User: How does a small helical protein cover a greasy patch ringed with charges? The target is a CYTH domain-containing protein from a Rhodocyclaceae bacterium, and the binder has 64 residues.

Target: MPIEIERKYLVQDANVVAGLGGDRIVQGYAVKERGHMSVRVRIFEDREAAFLTLKSPLQGLRRDEYEYPIPIDDARVMLTNHCNHRIVRKTRYQVFAHGQCFEIDVFDGVHRGLVIAELELRDEHQRVVRPHWLGEEVSDDRRYGNFSLALQERAHLLAVQGCSDGPGTRAGEFAA

Starting binder: MVFDEEKLRELLKEAGEYDEEDAEEYLEALKFMKKVFNKMGKDEQFEEAIKFFMRELKKAKEKR

This is the structural model for those sequences.
């Protein structure tokens, strides 16, 4: 059983990813994370690959994780029919600093402007050497958990549906 | 291959504290997963995932 140990940070200088190639991600949550476990479907659009991931509840910085590659068409069906709009979109970049590989997520949609760095650790007590672009640690702040972000995307979608006269008739998510 | 929908539904409601609507939603997602793994010829991986899922729900119940 693989164990995931990670720290999560806000990023204070998004220019750290300027000019880098990223990987676009669409991910949804089929089972609510509520101090139990999560069931997540993730598509890496630029690689055309999809995964189903089950994670245990967070204990400190640790989770048990099972990840399974699945056919992308089945992942699309699951995102459409089984995630109940609990979906986030982001672009992921990999940045090395001080011998550490940070995964930096640049969010889209309601969370446009949010940039989060994750660092996978070998050990919960590993010291992190902080590059200048690394901001506040938010590892234990559930507001920055991807499931919570997905719930906010859903809430925004449901609010806009009540006001829509059709595609593109109002400002907001239709302005793009 | 053993997948017990009724046992899982009860675990979702009792141990997971999900209401009936959420429990049914999640059960439908897990049934879709079963079909996907079966189509891939990976039934053993589905059984692994479901055993993990059920174990985590039981742990949550025991800690209450």
């Amino acid at each position: 059983m693989p164990i995931e140990i990670e720290r999560k940070y806000l990023v204070q200088d998004a220019n750290v990813v300027a000019g880098l190639g990223g990987d676009r991600i669409v991910q949804g949550y089929a089972v609510k994370e509520r101090g139990h476990m999560s069931v997540r479907v993730r598509i890496f659009e630029d690689r055309e690959a999809a995964f189903l991931t089950l994670k245990s509840p967070l204990q400190g910085l640790r989770r048990d994780e099972y990840e399974y590659p699945i056919p992308i068409d089945d992942a699309r069906v699951m995102l459409t029919n089984h995630c109940n709009h609990r979906i986030v979109r982001k672009t992921r970049y990999q940045v090395f600093a001080h011998g550490q590989c940070f995964e930096i997520d640049v969010f889209d949609g309601v969370h446009r402007g949010l940039v989060i760095a994750e660092l996978e650790l070998r050990d919960e007590h590993q010291r992190v050497v902080r590059p200048h672009w690394l901001g506040e640690e938010v590892s234990d702040d559930r507001r920055y958990g991807n499931f919570s972000l997905a719930l906010q995307e859903r809430a925004h979608l449901l609010a806009v549906q009540g006001c829509s006269d059709g595609p593109g008739t109002r400002a907001g998510e239709f302005a793009a | 291959m053993v997948f017990d929908e009724e046992k899982l539904r009860e675990l979702l409601k009792e141990a997971g504290e999900y209401d009936e609507e959420d429990a049914e939603e999640y059960l439908e997602a897990l049934k879709f997963m079963k079909k996907v793994f079966n189509k891939m010829g990976k039934d053993e991986q589905f059984e692994e995932a479901i055993k993990f899922f059920m174990r985590e729900l039981k742990k949550a119940k025991e800690k209450r």

Advisor: It must match both kinds of chemistry. The binder's helices 2 and 3 lay nonpolar side chains against the target's Val31, Met37, Leu52, Tyr68, Ile70 and Met78, while charged ones meet its Lys32, Asp74 and Arg86. All structures and binding effects here are computed, not measured. Each trial edits the incumbent, the best design so far, and is compared with it.

User: What do Lys39→Arg and Lys58→Arg do together?

Advisor: The design is predicted to bind better and becomes the incumbent, carrying both edits forward. Arg39, in helix 2, keeps lysine's salt bridge to the target's Asp74, while position 58, in helix 3, has no steady contact before or after. Arginine's broad guanidinium may suit the carboxylate, but neither edit is isolated.

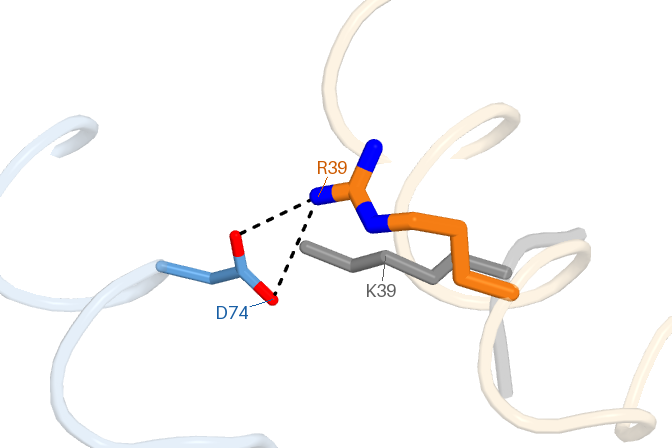
Lys39→Arg beside the target's Asp74, with the old side chain gray, the new one orange and target residues blue. Dashes in these pictures mark polar contacts in a single prediction; the text follows the consensus of the predictions, so the two can differ.

User: What about Phe53→His, in helix 3?

Advisor: Predicted affinity is lower, so Phe53 stays. Phenylalanine rests on the target's Met37 and Val39, whereas histidine reaches only Met37. A smaller, more polar ring probably covers this nonpolar spot less well.

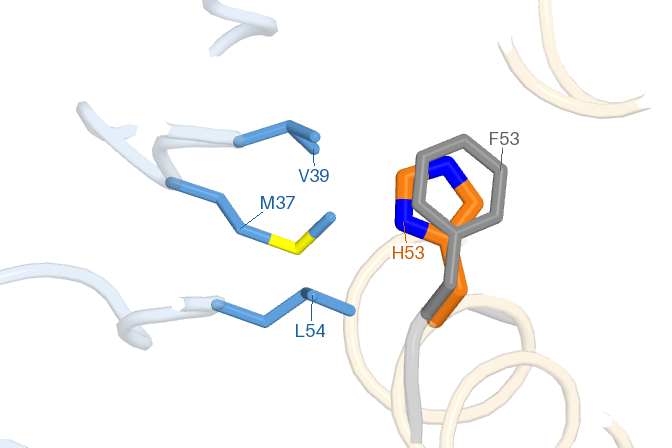
Phe53→His with the target's Met37, Val39 and Leu54.

User: And Tyr26→Phe with Val36→Leu, both in helix 2?

Advisor: This is a poorer predicted binder and is dropped. Phe26 adds the target's Val39 to its Val31 contact, and Leu36 adds Pro71 to Ile70 and Asp74. Elsewhere, the binder's Ala49 leaves the target's Leu54. The extra packing doesn't explain the decline, and either edit could be responsible.

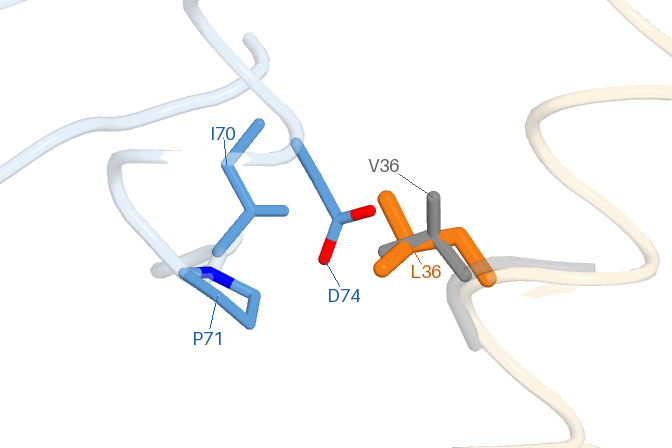
Val36→Leu with the target's Ile70, Pro71 and Asp74.

User: How does Phe52→Tyr fare in helix 3?

Advisor: It is predicted to bind worse, so Phe52 remains. Phenylalanine spans the target's Met37, Leu54, Lys55, Ser56, Asp64 and Tyr66, but tyrosine keeps only Met37, Ser56 and Tyr66. The binder's Glu48 and Ala49 also lose hold of the target's Tyr68. The added hydroxyl may force the ring out of a close fit.

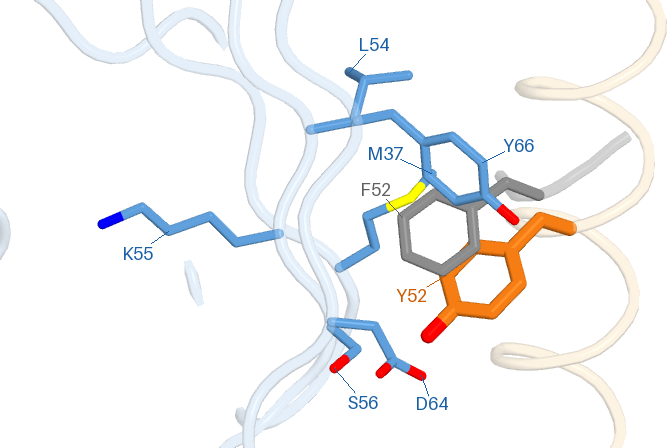
Phe52→Tyr among the target's Met37, Leu54, Lys55, Ser56, Asp64 and Tyr66.

User: What happens with Tyr26→Met?

Advisor: Predicted affinity is about the same, and the incumbent stands. Methionine keeps the contact with the target's Val31 and adds Val39, while the binder's Tyr18 loses its hydrogen bond to the target's Lys32 backbone. These changes may offset each other, and an aromatic ring seems dispensable here.

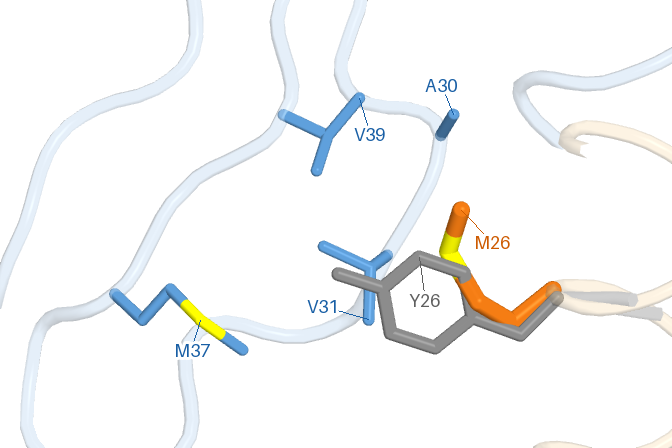
Tyr26→Met near the target's Ala30, Val31, Met37 and Val39.

User: And Tyr26→His?

Advisor: This is a better predicted binder, so His26 joins the incumbent. Tyrosine's hydrogen bond to the target's Lys32 backbone, present at the start, is missing in the outgoing incumbent, where it only touches Val31. Histidine lies against both residues and makes that bond. Its compact ring plausibly places a donor well for this target loop.

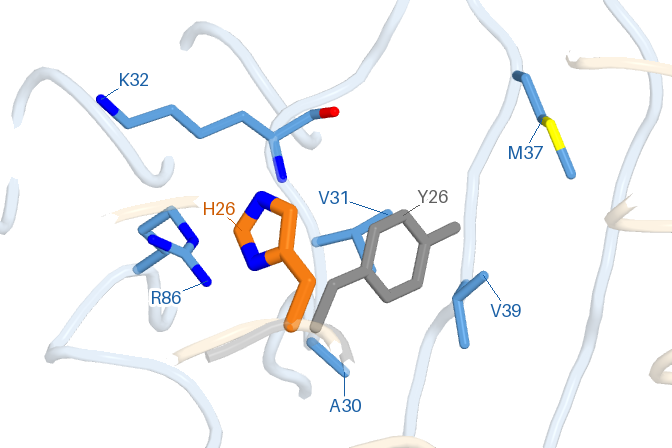
Tyr26→His with the target's Ala30, Val31, Lys32, Met37, Val39 and Arg86.

User: What about Gln45→Ile with Phe53→Tyr, both in helix 3?

Advisor: Predicted affinity is far lower, and neither is kept. Ile45 still touches the target's Tyr68, but the binder's Glu48 and Ala49 lose their contacts with that residue. Tyr53 keeps Met37 and gives up Val31 and Val39 on the target, perhaps because its hydroxyl suits them poorly. This trial cannot divide the cost between the edits.

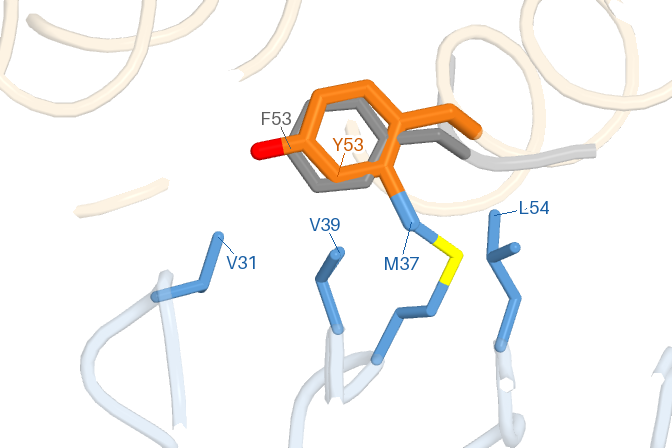
Phe53→Tyr with the target's Val31, Met37, Val39 and Leu54.

User: How does Phe32→Met do in helix 2?

Advisor: The design is predicted to bind worse and is set aside. Phenylalanine lies along a target helix, across Asp74, Val77, Met78 and His82. Methionine misses Asp74, and the binder's Phe37 comes away from the target's Leu52. A flexible chain may be a weaker brace than a flat ring.

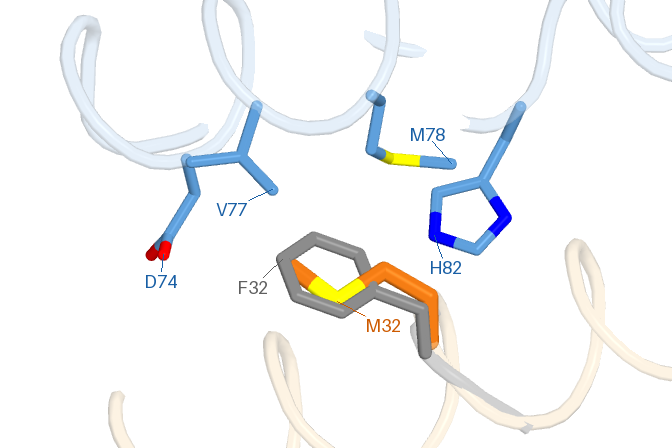
Phe32→Met against the target's Asp74, Val77, Met78 and His82.

User: And Phe32→Met combined with Gln45→Ile?

Advisor: That is a much poorer predicted binder, so the incumbent holds. Met32 now reaches all of phenylalanine's partners and Ile45 still meets the target's Tyr68, but the binder's Ala29 and Glu48 lose their packing on the target's His82 and Tyr66, respectively. The drop exceeds that of Met32 alone, which points to a cost from Ile45.

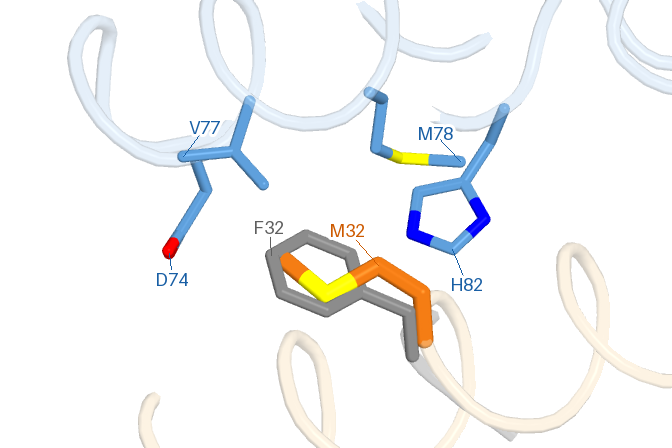
Phe32→Met, from the paired edit, with the target's Asp74, Val77, Met78 and His82.

User: What do Ala29→Ile and Phe53→Tyr give?

Advisor: Predicted affinity is lower, and both are discarded. Ile29, in helix 2, extends from the target's His82 to Ala30 and Met78. Tyr53 again loses the target's Val31 and Val39, and the binder's Tyr18 parts from the target's Lys32. The losses may outweigh the added packing, though Ile29's own effect is unknown.

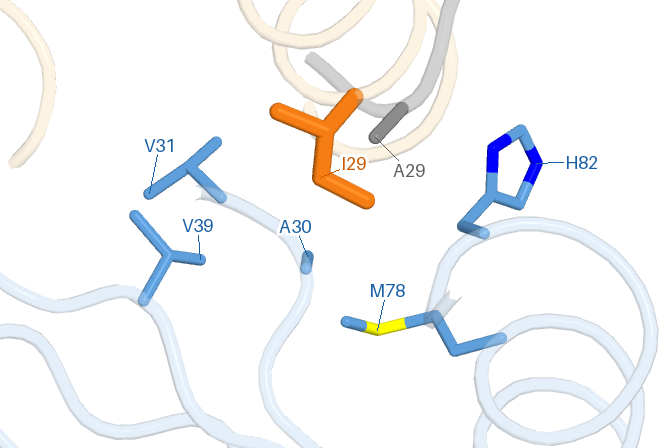
Ala29→Ile with the target's Ala30, Val31, Val39, Met78 and His82.

User: What about Gly16→Gln, in helix 1?

Advisor: It is predicted to bind worse, so glycine stays. The backbone of Gly16 hydrogen-bonds to the target's Arg34, while glutamine makes no lasting contact. Glycine may permit a backbone shape, where the helix ends, that other residues adopt less easily.

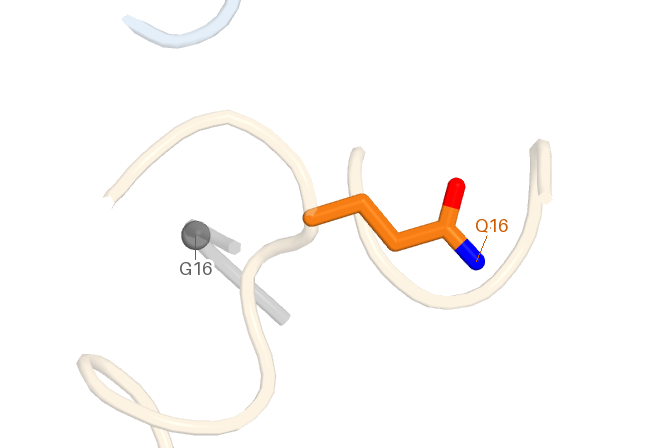
Gly16→Gln, with the old binder laid onto the new pose and no target residue close enough to draw.

User: And Phe32→Lys with Phe53→Trp?

Advisor: The pair is predicted to bind far worse and is dropped. The binder's Lys32 forms a salt bridge with the target's Asp74 but also lies against nonpolar Val77 and Met78, where a charge is probably costly. Trp53 retains the target's Val31 and Met37 but loses Val39, possibly through bulk. Either edit, or both, could cause the fall.

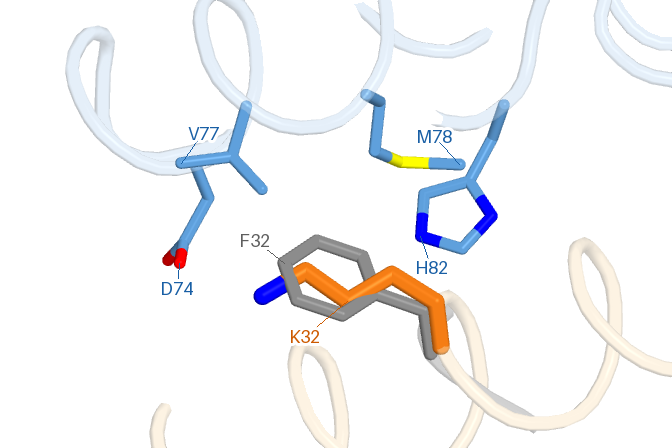
Phe32→Lys with the target's Asp74, Val77, Met78 and His82.

User: What does Gln45→Ile do alone?

Advisor: Predicted affinity is much lower, so Gln45 remains. Both side chains touch the target's Tyr68, so that contact explains little. However, the binder's Glu48 loses its hydrogen bond to Tyr68, and its Ala49 leaves the target's Leu54. Branching next to the backbone may unsettle how helix 3 sits, and this edit could account for much of the decline in its earlier pairings.

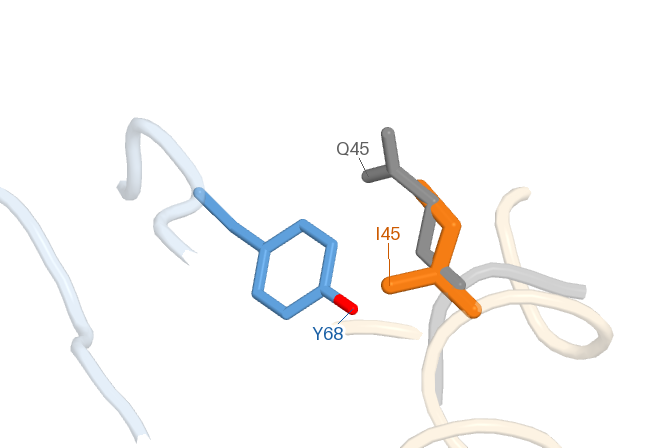
Gln45→Ile beside the target's Tyr68.

User: How about Glu17→Phe with His26→Phe?

Advisor: The result is a poorer predicted binder, and the incumbent stays. In the binder's loop, Phe17 replaces a salt bridge to the target's Arg34 with packing. Phe26 touches the target's Ala30, Val31 and Val39 but cannot donate histidine's hydrogen bond to the Lys32 backbone. Together they suggest that this target loop prefers polar partners.

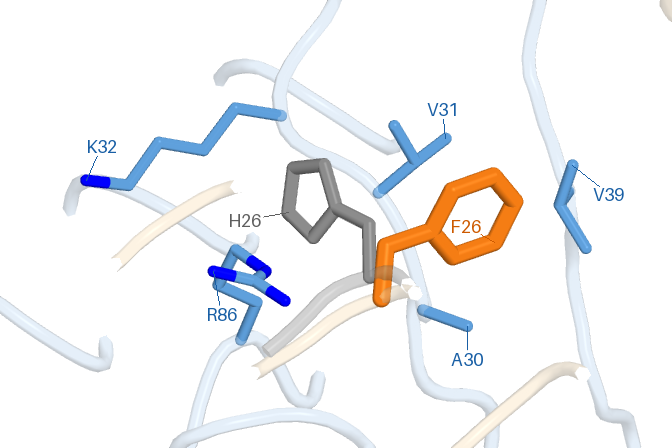
His26→Phe with the target's Ala30, Val31, Lys32, Val39 and Arg86.

User: And Glu25→Lys, in helix 2?

Advisor: Predicted affinity is lower, so Glu25 is retained. Glutamate hydrogen-bonds to the target's Asn84 and pairs with its Arg86, whereas lysine only grazes Asn84. The binder's Asp22 also loses its salt bridge to the target's Lys32. Reversing the charge likely turns attraction to Arg86 into repulsion.

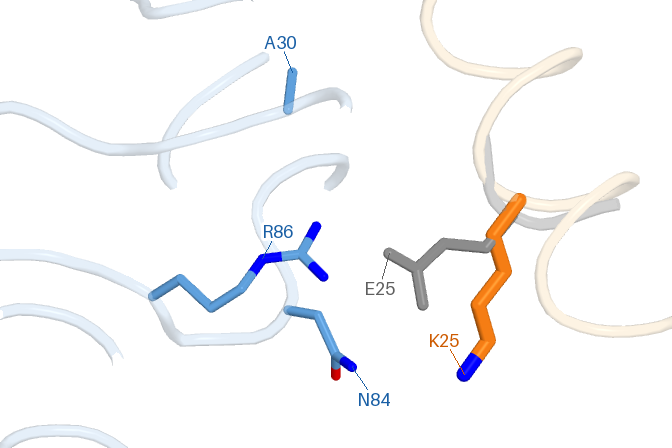
Glu25→Lys near the target's Ala30, Asn84 and Arg86.

User: What comes of Phe32→Tyr with Phe52→Val?

Advisor: This design is predicted to bind worse and is not kept. Tyr32 preserves the ring's contacts and adds a hydrogen bond to the target's Asp74. Val52 touches only the target's Met37 and Tyr66, giving up Leu54, Lys55, Ser56 and Asp64. That lost coverage is the likelier cause, though neither edit is isolated.

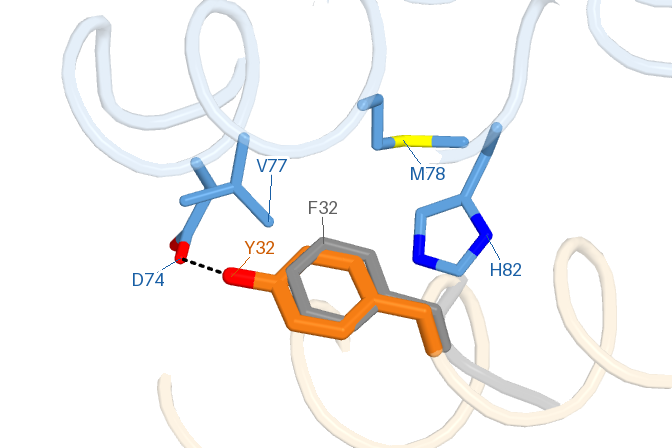
Phe32→Tyr with the target's Asp74, Val77, Met78 and His82.

User: And Met40→His with Gln45→Thr?

Advisor: Predicted affinity falls a long way, leaving the incumbent in place. His40, in helix 2, keeps the target's Pro71 but loses Ile70, as does the binder's Val36. Thr45 still touches the target's Tyr68. Threonine branches like isoleucine and may cause similar trouble, but reduced cover of Ile70 could matter too.

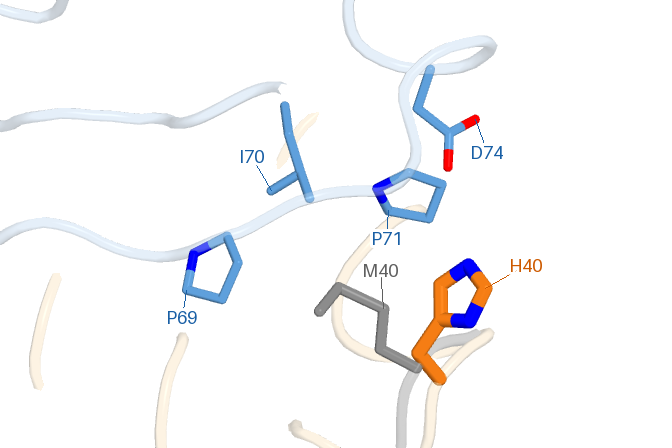
Met40→His with the target's Pro69, Ile70, Pro71 and Asp74.

User: What about Glu25→Asp with Val36→Tyr?

Advisor: It is a poorer predicted binder, so neither edit is adopted. The shorter Asp25 keeps the salt bridge to the target's Arg86 but loses the hydrogen bond to Asn84. Tyr36 adds the target's Leu52 and Met78 and hydrogen-bonds to Asp74. The pose shifts, and the binder's Tyr18 and Asp22 stop packing against the target's Lys32. The larger ring may displace the binder, though the edits' effects cannot be separated.

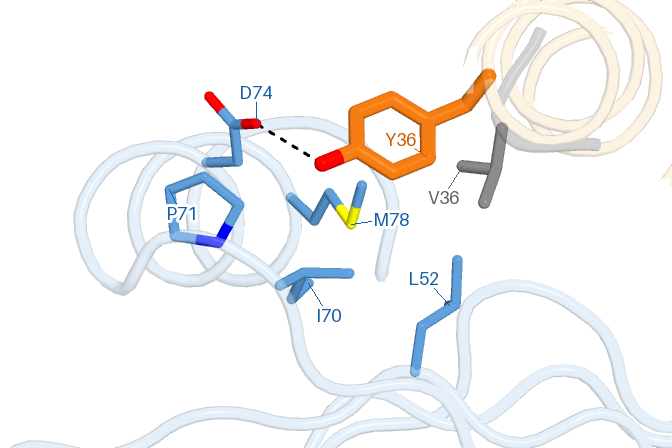
Val36→Tyr with the target's Leu52, Ile70, Pro71, Asp74 and Met78, the old binder laid onto the new pose.

User: Which design comes out best overall?

Advisor: The one carrying Tyr26→His, Lys39→Arg and Lys58→Arg. It is predicted to bind better than the starting design, and its interface is modelled with confidence.

Final binder: MVFDEEKLRELLKEAGEYDEEDAEEHLEALKFMKKVFNRMGKDEQFEEAIKFFMRELRKAKEKR

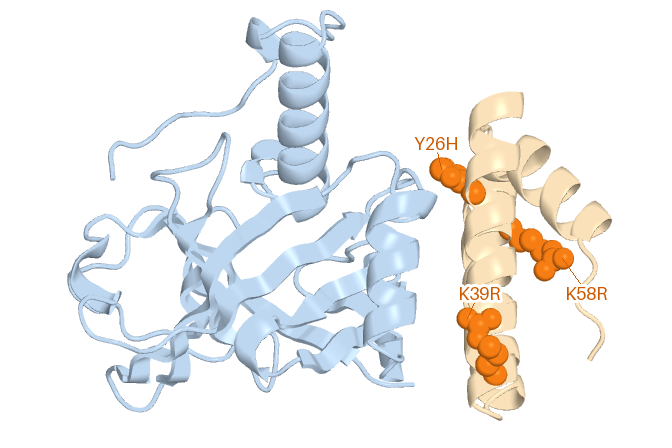
The final complex, with the target pale blue, the binder pale orange and side chains that differ from the start as orange spheres.

User: So what does this target want from a binder?

Advisor: The predictions favor phenylalanine at three binder positions: 32 against the target's Val77, Met78 and His82; 52 across its Leu54 to Ser56 and Tyr66; and 53 on its Val31, Met37 and Val39. The binder's Val36 and Met40 cover the target's Ile70, though their replacements appear only in paired edits. Beside the target's Tyr68, they favor Gln45, with Glu48 supplying a hydrogen bond.

Around this core, they favor matched polar partners: the binder's His26 for the target's Lys32 backbone, Gly16 and Glu17 for Arg34, Glu25 for Asn84 and Arg86, and a positive residue at 39 for Asp74. Arginine at 39 is supported only together with Arg58.

They disfavor isoleucine, and possibly threonine, at binder position 45, a positive charge at 25, and replacing the core phenylalanines with the residues tried. Extra bulk is no sure gain either, since several designs add local contacts yet have lower predicted affinity.